Nanobody variants against a ParB-like nuclease domain from Rhodobacterales

The target was a ParB-like nuclease domain-containing protein from Rhodobacterales; the sequence used may be only one domain of it. The binder was a nanobody of 124 residues. Everything said here about structure or binding comes from computational prediction, not from measurement. Residues are numbered sequentially along each chain as shown, so nanobody positions do not follow an antibody numbering scheme.

Target sequence: MLEKHTVAISAIRVPLKRKKTLCEDKVHKLAESILEDGQTTPIQLRPDGDGYVLIEGLHRLEALRVLGEESVLAYFVRARLH

Starting nanobody: QVQLQESGGGLVQAGGSLKLSCTASGLTSSIKVMGWFRQIARKKREFVASIFVRGGSTNYLDSVKGRFIISRDDAKNTLYLQMNSLKPEDTAVYYCAARSPLTDFSVGSPYDYWGQGTQVTVSS

Modelled complex:
């Protein structure tokens, strides 16, 4: 069972090609859902040096940023998960 | 660089209204999202409302929905917050904030630019 971690958003890197898939409508709807329900599905991160690389959850991460959140709930996944 | 300056705060009785303004200057064409946040003394800054510059989509804190209206005038580079049916719990310093697009390999802070804040006090 994966353990949940609270991670500073400032420590997360998003590869440039992942940023190209960002859809503002999805971010807006997820921000609304977070405001109403108060819960987020953990995103997936890979530890990388002294920070983390985003594996899954781009729109949820952006929605939390729109809401001014400084931390996020995440699962850590290994580089050889595939 | 972007500079943000709020105005329009003040003292108002419960049930009253105020309209906050935030004028943006500098390299404002890069701004993608603007928002209002508030801080009650000794508490963490709280999200109030946001607007996406391109599409105009808005999000609101549940406790202000139906009472507060965020809007923006592109020609004036000015963000507004119309606050109606004010309650004593709305008392706070209100901050304007703006966010540019993500940079390479870093998420960065949630918002890149912040105003100095304007006090709103709602008496019972």
């Amino acid at each position: 069972m994966l353990e949940k971690h609270t991670v500073a958003i400032s420590a997360i890197r998003v590869p440039l090609k992942r940023k190209k898939t960002l859809c503002e409508d999805k971010v807006h709807k997820l921000a609304e859902s977070i405001l109403e329900d108060g819960q987020t599905t953990p995103i997936q991160l890979r530890p990388d040096g002294d920070g983390y690389v985003l594996i899954e959850g781009l729109h949820r991460l952006e929605a939390l940023r729109v809401l001014g959140e400084e931390s996020v709930l995440a699962y850590f996944v290994r580089a050889r998960l595939h | 660089q972007v500079q943000l300056q709020e105005s329009g705060g003040g003292l108002v009785q419960a049930g009253g209204s105020l309209k906050l303004s935030c004028t943006a200057s500098g390299l404002t064409s890069s701004i993608k999202v603007m928002g209002w946040f508030r801080q009650i003394a000794r508490k963490k800054r709280e999200f109030v409302a946001s607007i996406f510059v391109r599409g105009g989509s808005t999000n609101y804190l549940d406790s202000v929905k139906g009472r507060f209206i965020i809007s923006r005038d592109d020609a004036k580079n000015t963000l507004y917050l119309q606050m109606n049916s004010l309650k004593p719990e709305d008392t706070a310093v209100y901050y304007c904030a703006a966010r540019s697009p993500l940079t390479d390999f870093s998420v960065g802070s949630p918002y890149d630019y912040w105003g100095q804040g304007t006090q709103v006090t709602v008496s019972s």

In the starting model, the nanobody used CDR2, CDR3 and part of its framework. Framework residues Phe37 and Phe47 lay against target Leu67, with Phe47 also on Leu35 and Phe37 on Gly68. In CDR2, Phe52 covered target Glu24, Val27, His28 and Val66, while Asn59 hydrogen-bonded to Glu32 and to the backbone of His28. Framework Lys65 formed a salt bridge with Glu32. In CDR3, Arg99 paired with target Glu62 but also sat near the like-charged Arg65, Leu102 touched Lys19, and Tyr111 lay on Val66 and Gly68. This design was the first baseline.

The first variant carried L102V, in CDR3. When the mutation was applied, contact with the target was predicted to weaken greatly, and the baseline stayed. Leu102 had rested on target Lys19; with Val102 the model no longer placed the nanobody reliably, so there were no new contacts to read. Valine's smaller apolar side chain may have covered too little here.

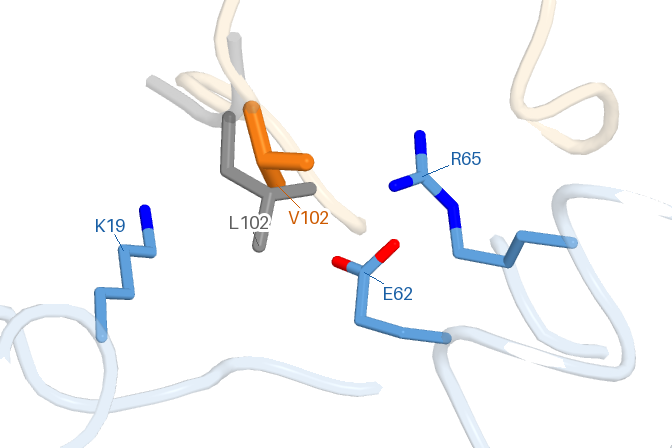
L102V, laid onto the earlier design's pose, near target Lys19, Glu62 and Arg65; the old side chain is gray, the new one orange and the target's residues blue. Each close-up shows one of several predicted models, with close polar atoms joined by dashes; the text follows the consensus of the predictions, so the two can differ.

The next variant combined F105L and Y111W, both in CDR3. With the two together, predicted target binding was greatly diminished, and the baseline was kept. Phe105 had made only slight contact with target Val14 and Lys19, whereas Tyr111 had hydrogen-bonded to the backbone of Val66 and covered Val66 and Gly68. No dependable placement came out of the model, and the pair cannot be separated. Tryptophan lacks tyrosine's hydroxyl, so loss of that hydrogen bond is one possible factor.

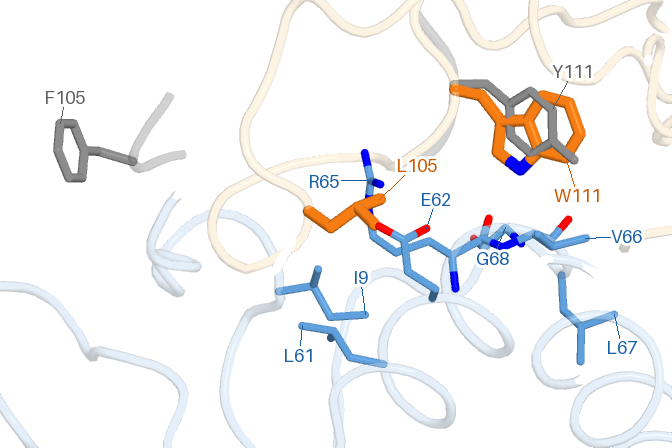
F105L and Y111W, laid onto the earlier design's pose, near target Ile9, Leu61, Glu62, Arg65, Val66, Leu67 and Gly68.

P110G changed another CDR3 residue. Basically, it was predicted to push binding nowhere, and the baseline stayed. Pro110 had lain on target Arg65 and Gly68; Gly110 kept only a faint touch on Arg65, and Arg99 lost its packing there. Elsewhere, the backbone of Asp104 gained a hydrogen bond to Lys19 and Phe105 moved onto Arg13, which may have offset the loss.

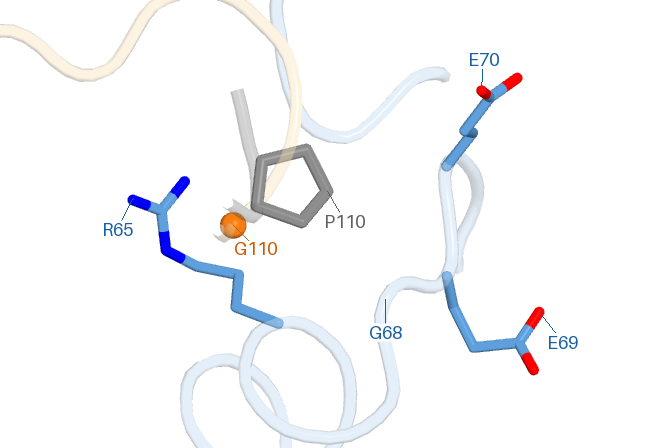
P110G near target Arg65, Gly68, Glu69 and Glu70.

The next variant paired S57R in CDR2 with T103L in CDR3. When both were applied, contact with the target was predicted to strengthen plainly, and the variant became the baseline. Ser57 had touched only target His28; Arg57 kept that contact and added a salt bridge with Asp25, a sensible match of opposite charges. Residue 103 held its backbone hydrogen bond to Lys19 before and after. The new salt bridge is the clearest change, but the mutations were not tested apart.

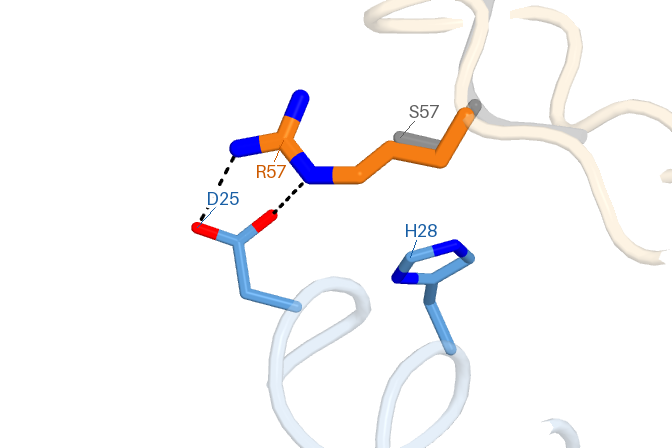
S57R near target Asp25 and His28.

V33L altered CDR1. Predicted target binding was greatly diminished, and the baseline stayed. Val33 had sat against target Val66. With Leu33, the model gave no trustworthy placement. Both residues are apolar, so the likelier problem is size: the larger leucine may not have fitted in this spot.

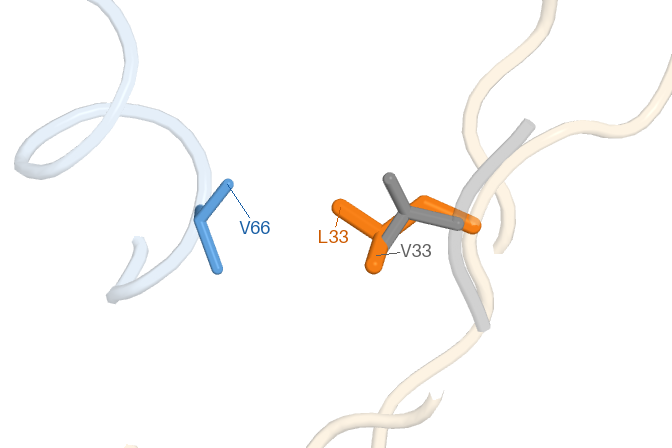
V33L near target Val66.

R99L replaced a charged CDR3 residue with an apolar one. Basically, it was predicted to push binding plainly upward, and it was carried forward. Arg99 had formed a salt bridge with target Glu62 while sitting close to Arg65, a residue of its own charge. Leu99 gave up the salt bridge but lay on both Arg65 and Val66. Relief from the like charge, together with apolar contact on Val66, may have outweighed the lost pairing.

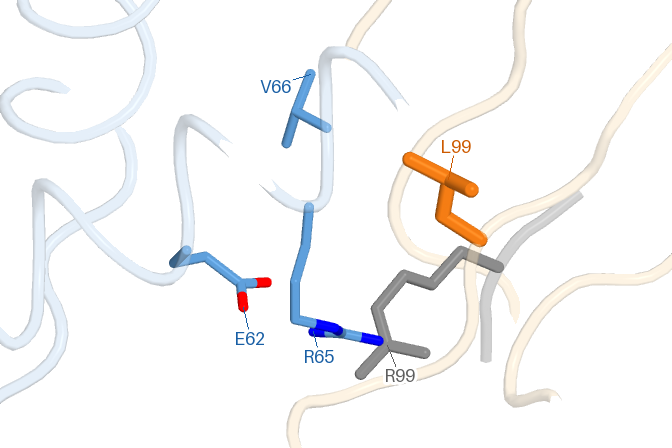
R99L near target Glu62, Arg65 and Val66.

K32Y was made in CDR1, on the baseline that now held Leu99. When it was applied, contact with the target was predicted to strengthen plainly, and it too was carried forward. Lys32 had hardly reached target Glu24. Tyr32 lay against Glu24 and hydrogen-bonded to Glu62, the residue that Arg99 had once paired with. Tyrosine can offer both a broad ring and a polar hydroxyl, which seems to suit this site.

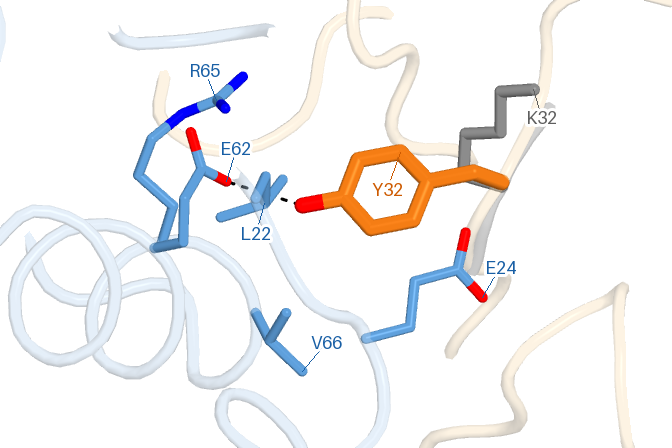
K32Y near target Leu22, Glu24, Glu62, Arg65 and Val66.

G108Y put a large aromatic residue into CDR3. Predicted target binding was preserved, with no real gain, so the baseline stayed. Gly108 had only grazed target Ser10. Tyr108 lay on Ile9, Val14, Leu61, Glu62 and Arg65, hydrogen-bonded to Glu62, and formed a backbone-to-backbone hydrogen bond with Ile12. The contacts do not explain why so many additions brought no predicted benefit.

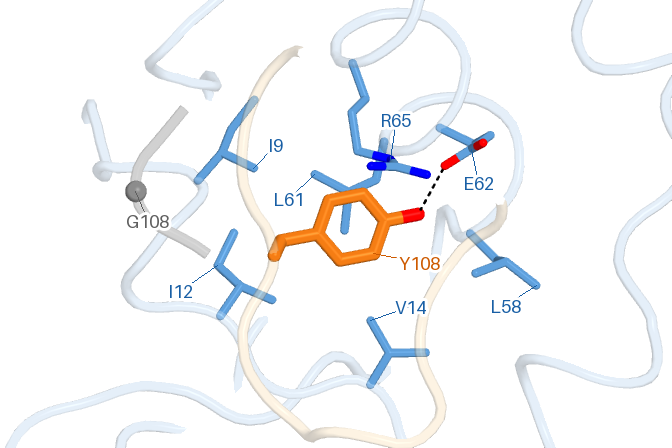
G108Y, with the old binder laid onto the new pose, near target Ile9, Ile12, Val14, Leu58, Leu61, Glu62 and Arg65.

P110E returned to a CDR3 position already tried as glycine. Basically, it was predicted to push binding nowhere, and the baseline was unchanged. In this baseline Pro110 lay on target Gly68 and Glu70; Glu110 lost that packing and sat near Glu70, a like charge. That looks unfavorable on paper, but the cost appeared small, in keeping with the glycine result.

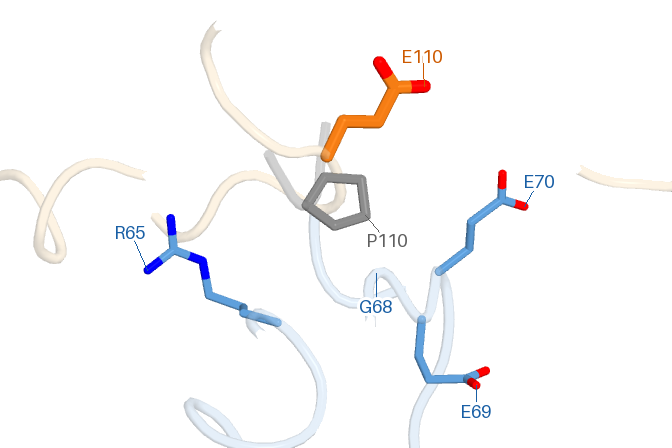
P110E near target Arg65, Gly68, Glu69 and Glu70.

Y111S tested a small residue in CDR3. When it was applied, contact with the target was predicted to strengthen plainly, and the variant became the baseline. Tyr111 had hydrogen-bonded to the backbone of target Val66 and covered Val66 and Gly68. Ser111 instead hydrogen-bonded to Arg65 through both its side chain and its backbone. Framework Lys44 and Arg45 also gained salt bridges with Glu69 and Glu70, and Pro101 reached Leu22. The smaller side chain may have let the nanobody settle closer to this acidic patch.

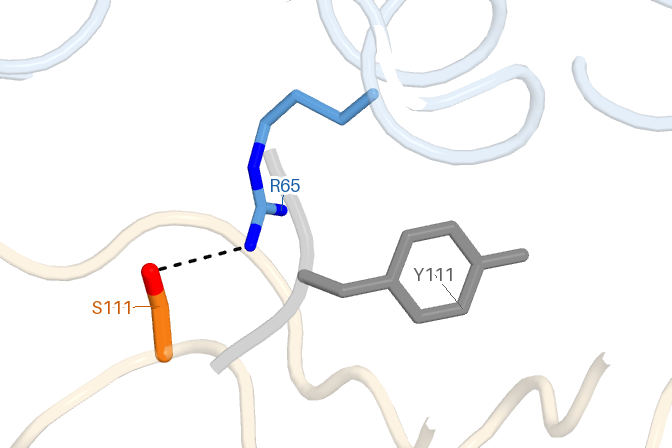
Y111S, with the old binder laid onto the new pose, near target Arg65.

The next variant combined Y32L in CDR1 with S111R in CDR3. Predicted target binding was greatly diminished, and the baseline stayed. Leu32 still lay on target Glu24 but lost tyrosine's hydrogen bond to Glu62. Arg111 gave up both hydrogen bonds to Arg65 and only brushed Ile9, Ser10 and Ile12. Salt bridges from Lys44 to Glu69 and from Arg54 to Glu24 also vanished, as did Asn59's hydrogen bond to Glu32. A positive charge near Arg65 may have been unwelcome, but the two mutations' shares are unknown.

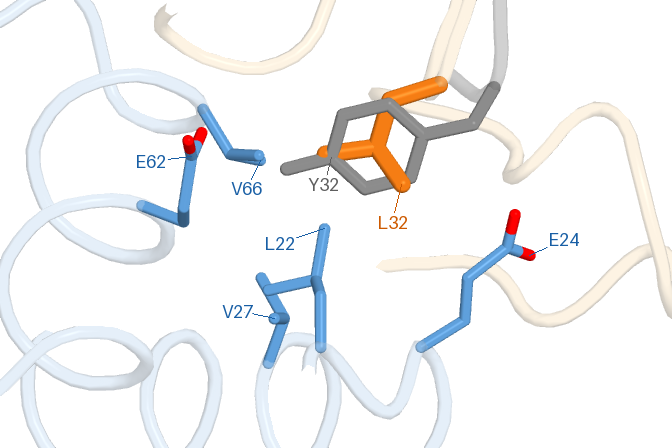
Y32L near target Leu22, Glu24, Val27, Glu62 and Val66.

F52A trimmed a large CDR2 side chain. Basically, it was predicted to push binding plainly downward, and the baseline stayed. Phe52 had covered target Glu24, Val27 and His28; Ala52 kept only His28. Tyr32 shifted onto Val27, His28 and Val66, yet hydrogen bonds from Thr58 to His28 and from Asn59 to Glu32 were lost, along with Lys65's salt bridge to Glu32. Alanine was probably too small to hold this surface.

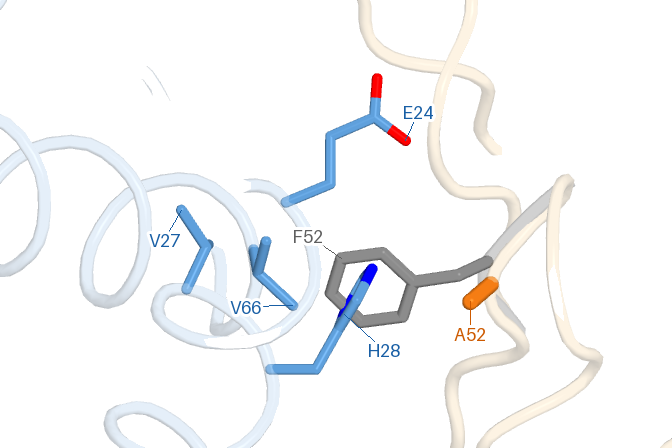
F52A near target Glu24, Val27, His28 and Val66.

L103I made a modest change in CDR3. When it was applied, contact with the target was predicted to persist essentially unchanged, and the baseline was kept. Leu103 had lain on target Lys19; Ile103 did the same and also touched Leu16. The two side chains are alike in size and apolar character, which fits the neutral result.

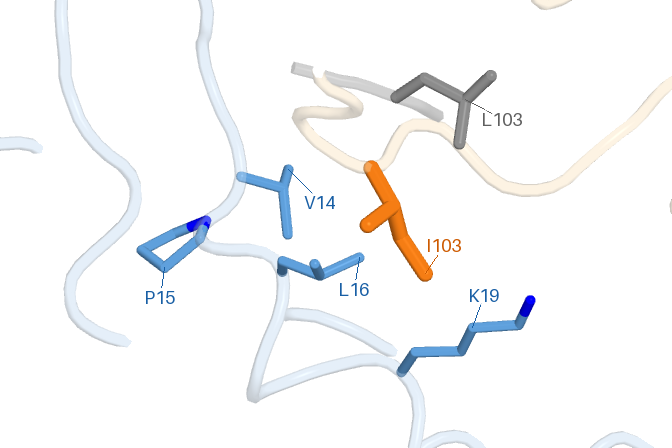
L103I near target Val14, Pro15, Leu16 and Lys19.

S111N tried another polar residue in CDR3. Predicted target binding was preserved, and the baseline stayed. Ser111 had used side chain and backbone to hydrogen-bond to target Arg65; Asn111 kept only the backbone bond. Asp104 gained packing on Arg13. The uncharged asparagine appears to have been tolerated beside Arg65.

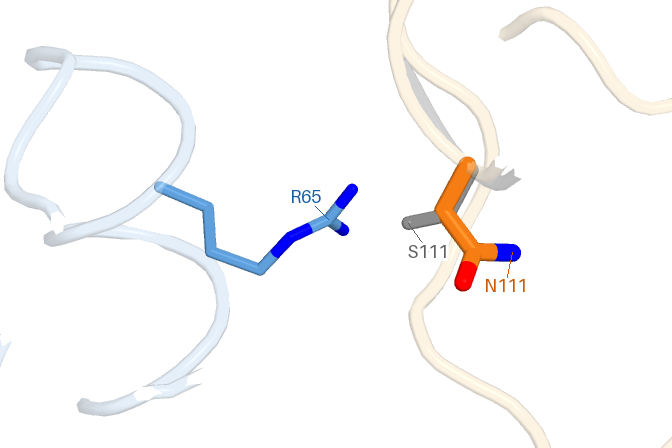
S111N near target Arg65.

L102D revisited the first position tried, now in a changed interface. Basically, it was predicted to push binding plainly downward, and the baseline held. Leu102 had lain on target Val14 and Arg65, with a backbone hydrogen bond to Glu62. Asp102 made only slight contact with Lys19, and salt bridges from Lys44 to Glu69, Arg45 to Glu70 and Asp104 to Arg13 disappeared. A charged residue probably could not replace leucine's apolar contact with Val14.

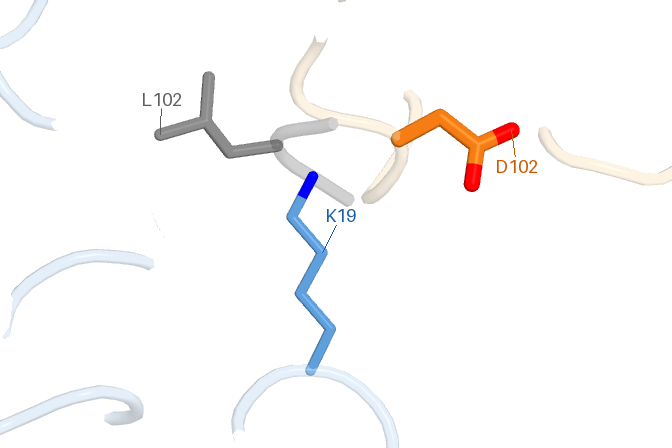
L102D, with the old binder laid onto the new pose, near target Lys19.

F105N changed a CDR3 residue that had no steady target contact in this baseline. When it was applied, contact with the target was predicted to persist essentially unchanged, and the baseline stayed. Asn105 made no steady contact either, which fits the neutral outcome.

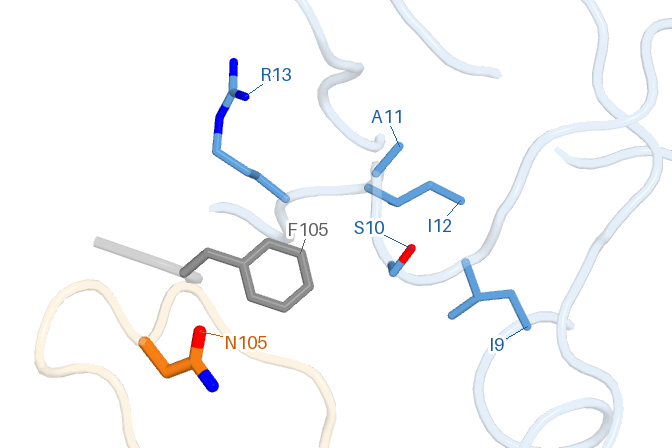
F105N near target Ile9, Ser10, Ala11, Ile12 and Arg13.

Another variant joined D104P and S111Q, both in CDR3. Predicted target binding was plainly diminished, and the baseline was kept. Asp104 had formed a salt bridge with target Arg13; Pro104, which has no charge, lay on Leu16 instead. Gln111 lost both of serine's hydrogen bonds to Arg65 and scarcely touched it. Either change could have contributed.

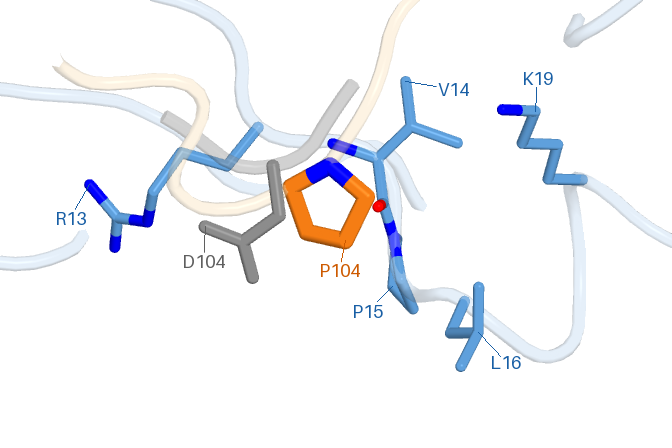
D104P near target Arg13, Val14, Pro15, Leu16 and Lys19.

The best design overall was therefore the baseline set by Y111S, which also carried S57R, T103L, R99L and K32Y. It was predicted to bind far better than the starting design, with a confidently modelled interface.

Final nanobody: QVQLQESGGGLVQAGGSLKLSCTASGLTSSIYVMGWFRQIARKKREFVASIFVRGGRTNYLDSVKGRFIISRDDAKNTLYLQMNSLKPEDTAVYYCAALSPLLDFSVGSPSDYWGQGTQVTVSS

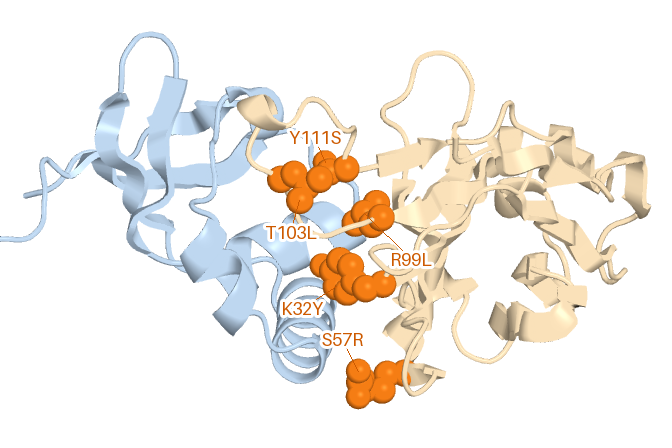
The whole final complex, with the target pale blue, the binder pale orange and the side chains that differ from the start shown as orange spheres.

For this target, the predictions favor a binder that joins apolar contacts with well-placed charges. Phe52 should stay large and aromatic over target Glu24, Val27 and His28, and Val33 should stay compact against Val66. Leucine is favored at 102, where both a smaller apolar residue and an acidic one did worse. At 99, an apolar leucine beside Arg65 and Val66 was preferred to arginine. At 32, tyrosine improved on lysine by reaching Glu24 and Glu62; leucine there was tried only alongside another mutation.

The target's acidic residues suit basic partners: Arg57 for Asp25, Arg54 for Glu24, Lys65 for Glu32, and Lys44 and Arg45 for Glu69 and Glu70. Of these, only position 57 was mutated, and T103L came with it. Asp104 offers the reverse pairing with Arg13, though its value was not isolated. At 111, small polar serine is favored beside Arg65, with asparagine about as good; tryptophan, arginine and glutamine appeared only in weaker double variants, so the case against them is suggestive. Positions 105, 108 and 110 look more forgiving, since single mutations there changed little. The main things to avoid are shrinking Phe52, enlarging Val33, replacing Leu102, and assuming that more contacts will mean better predicted binding.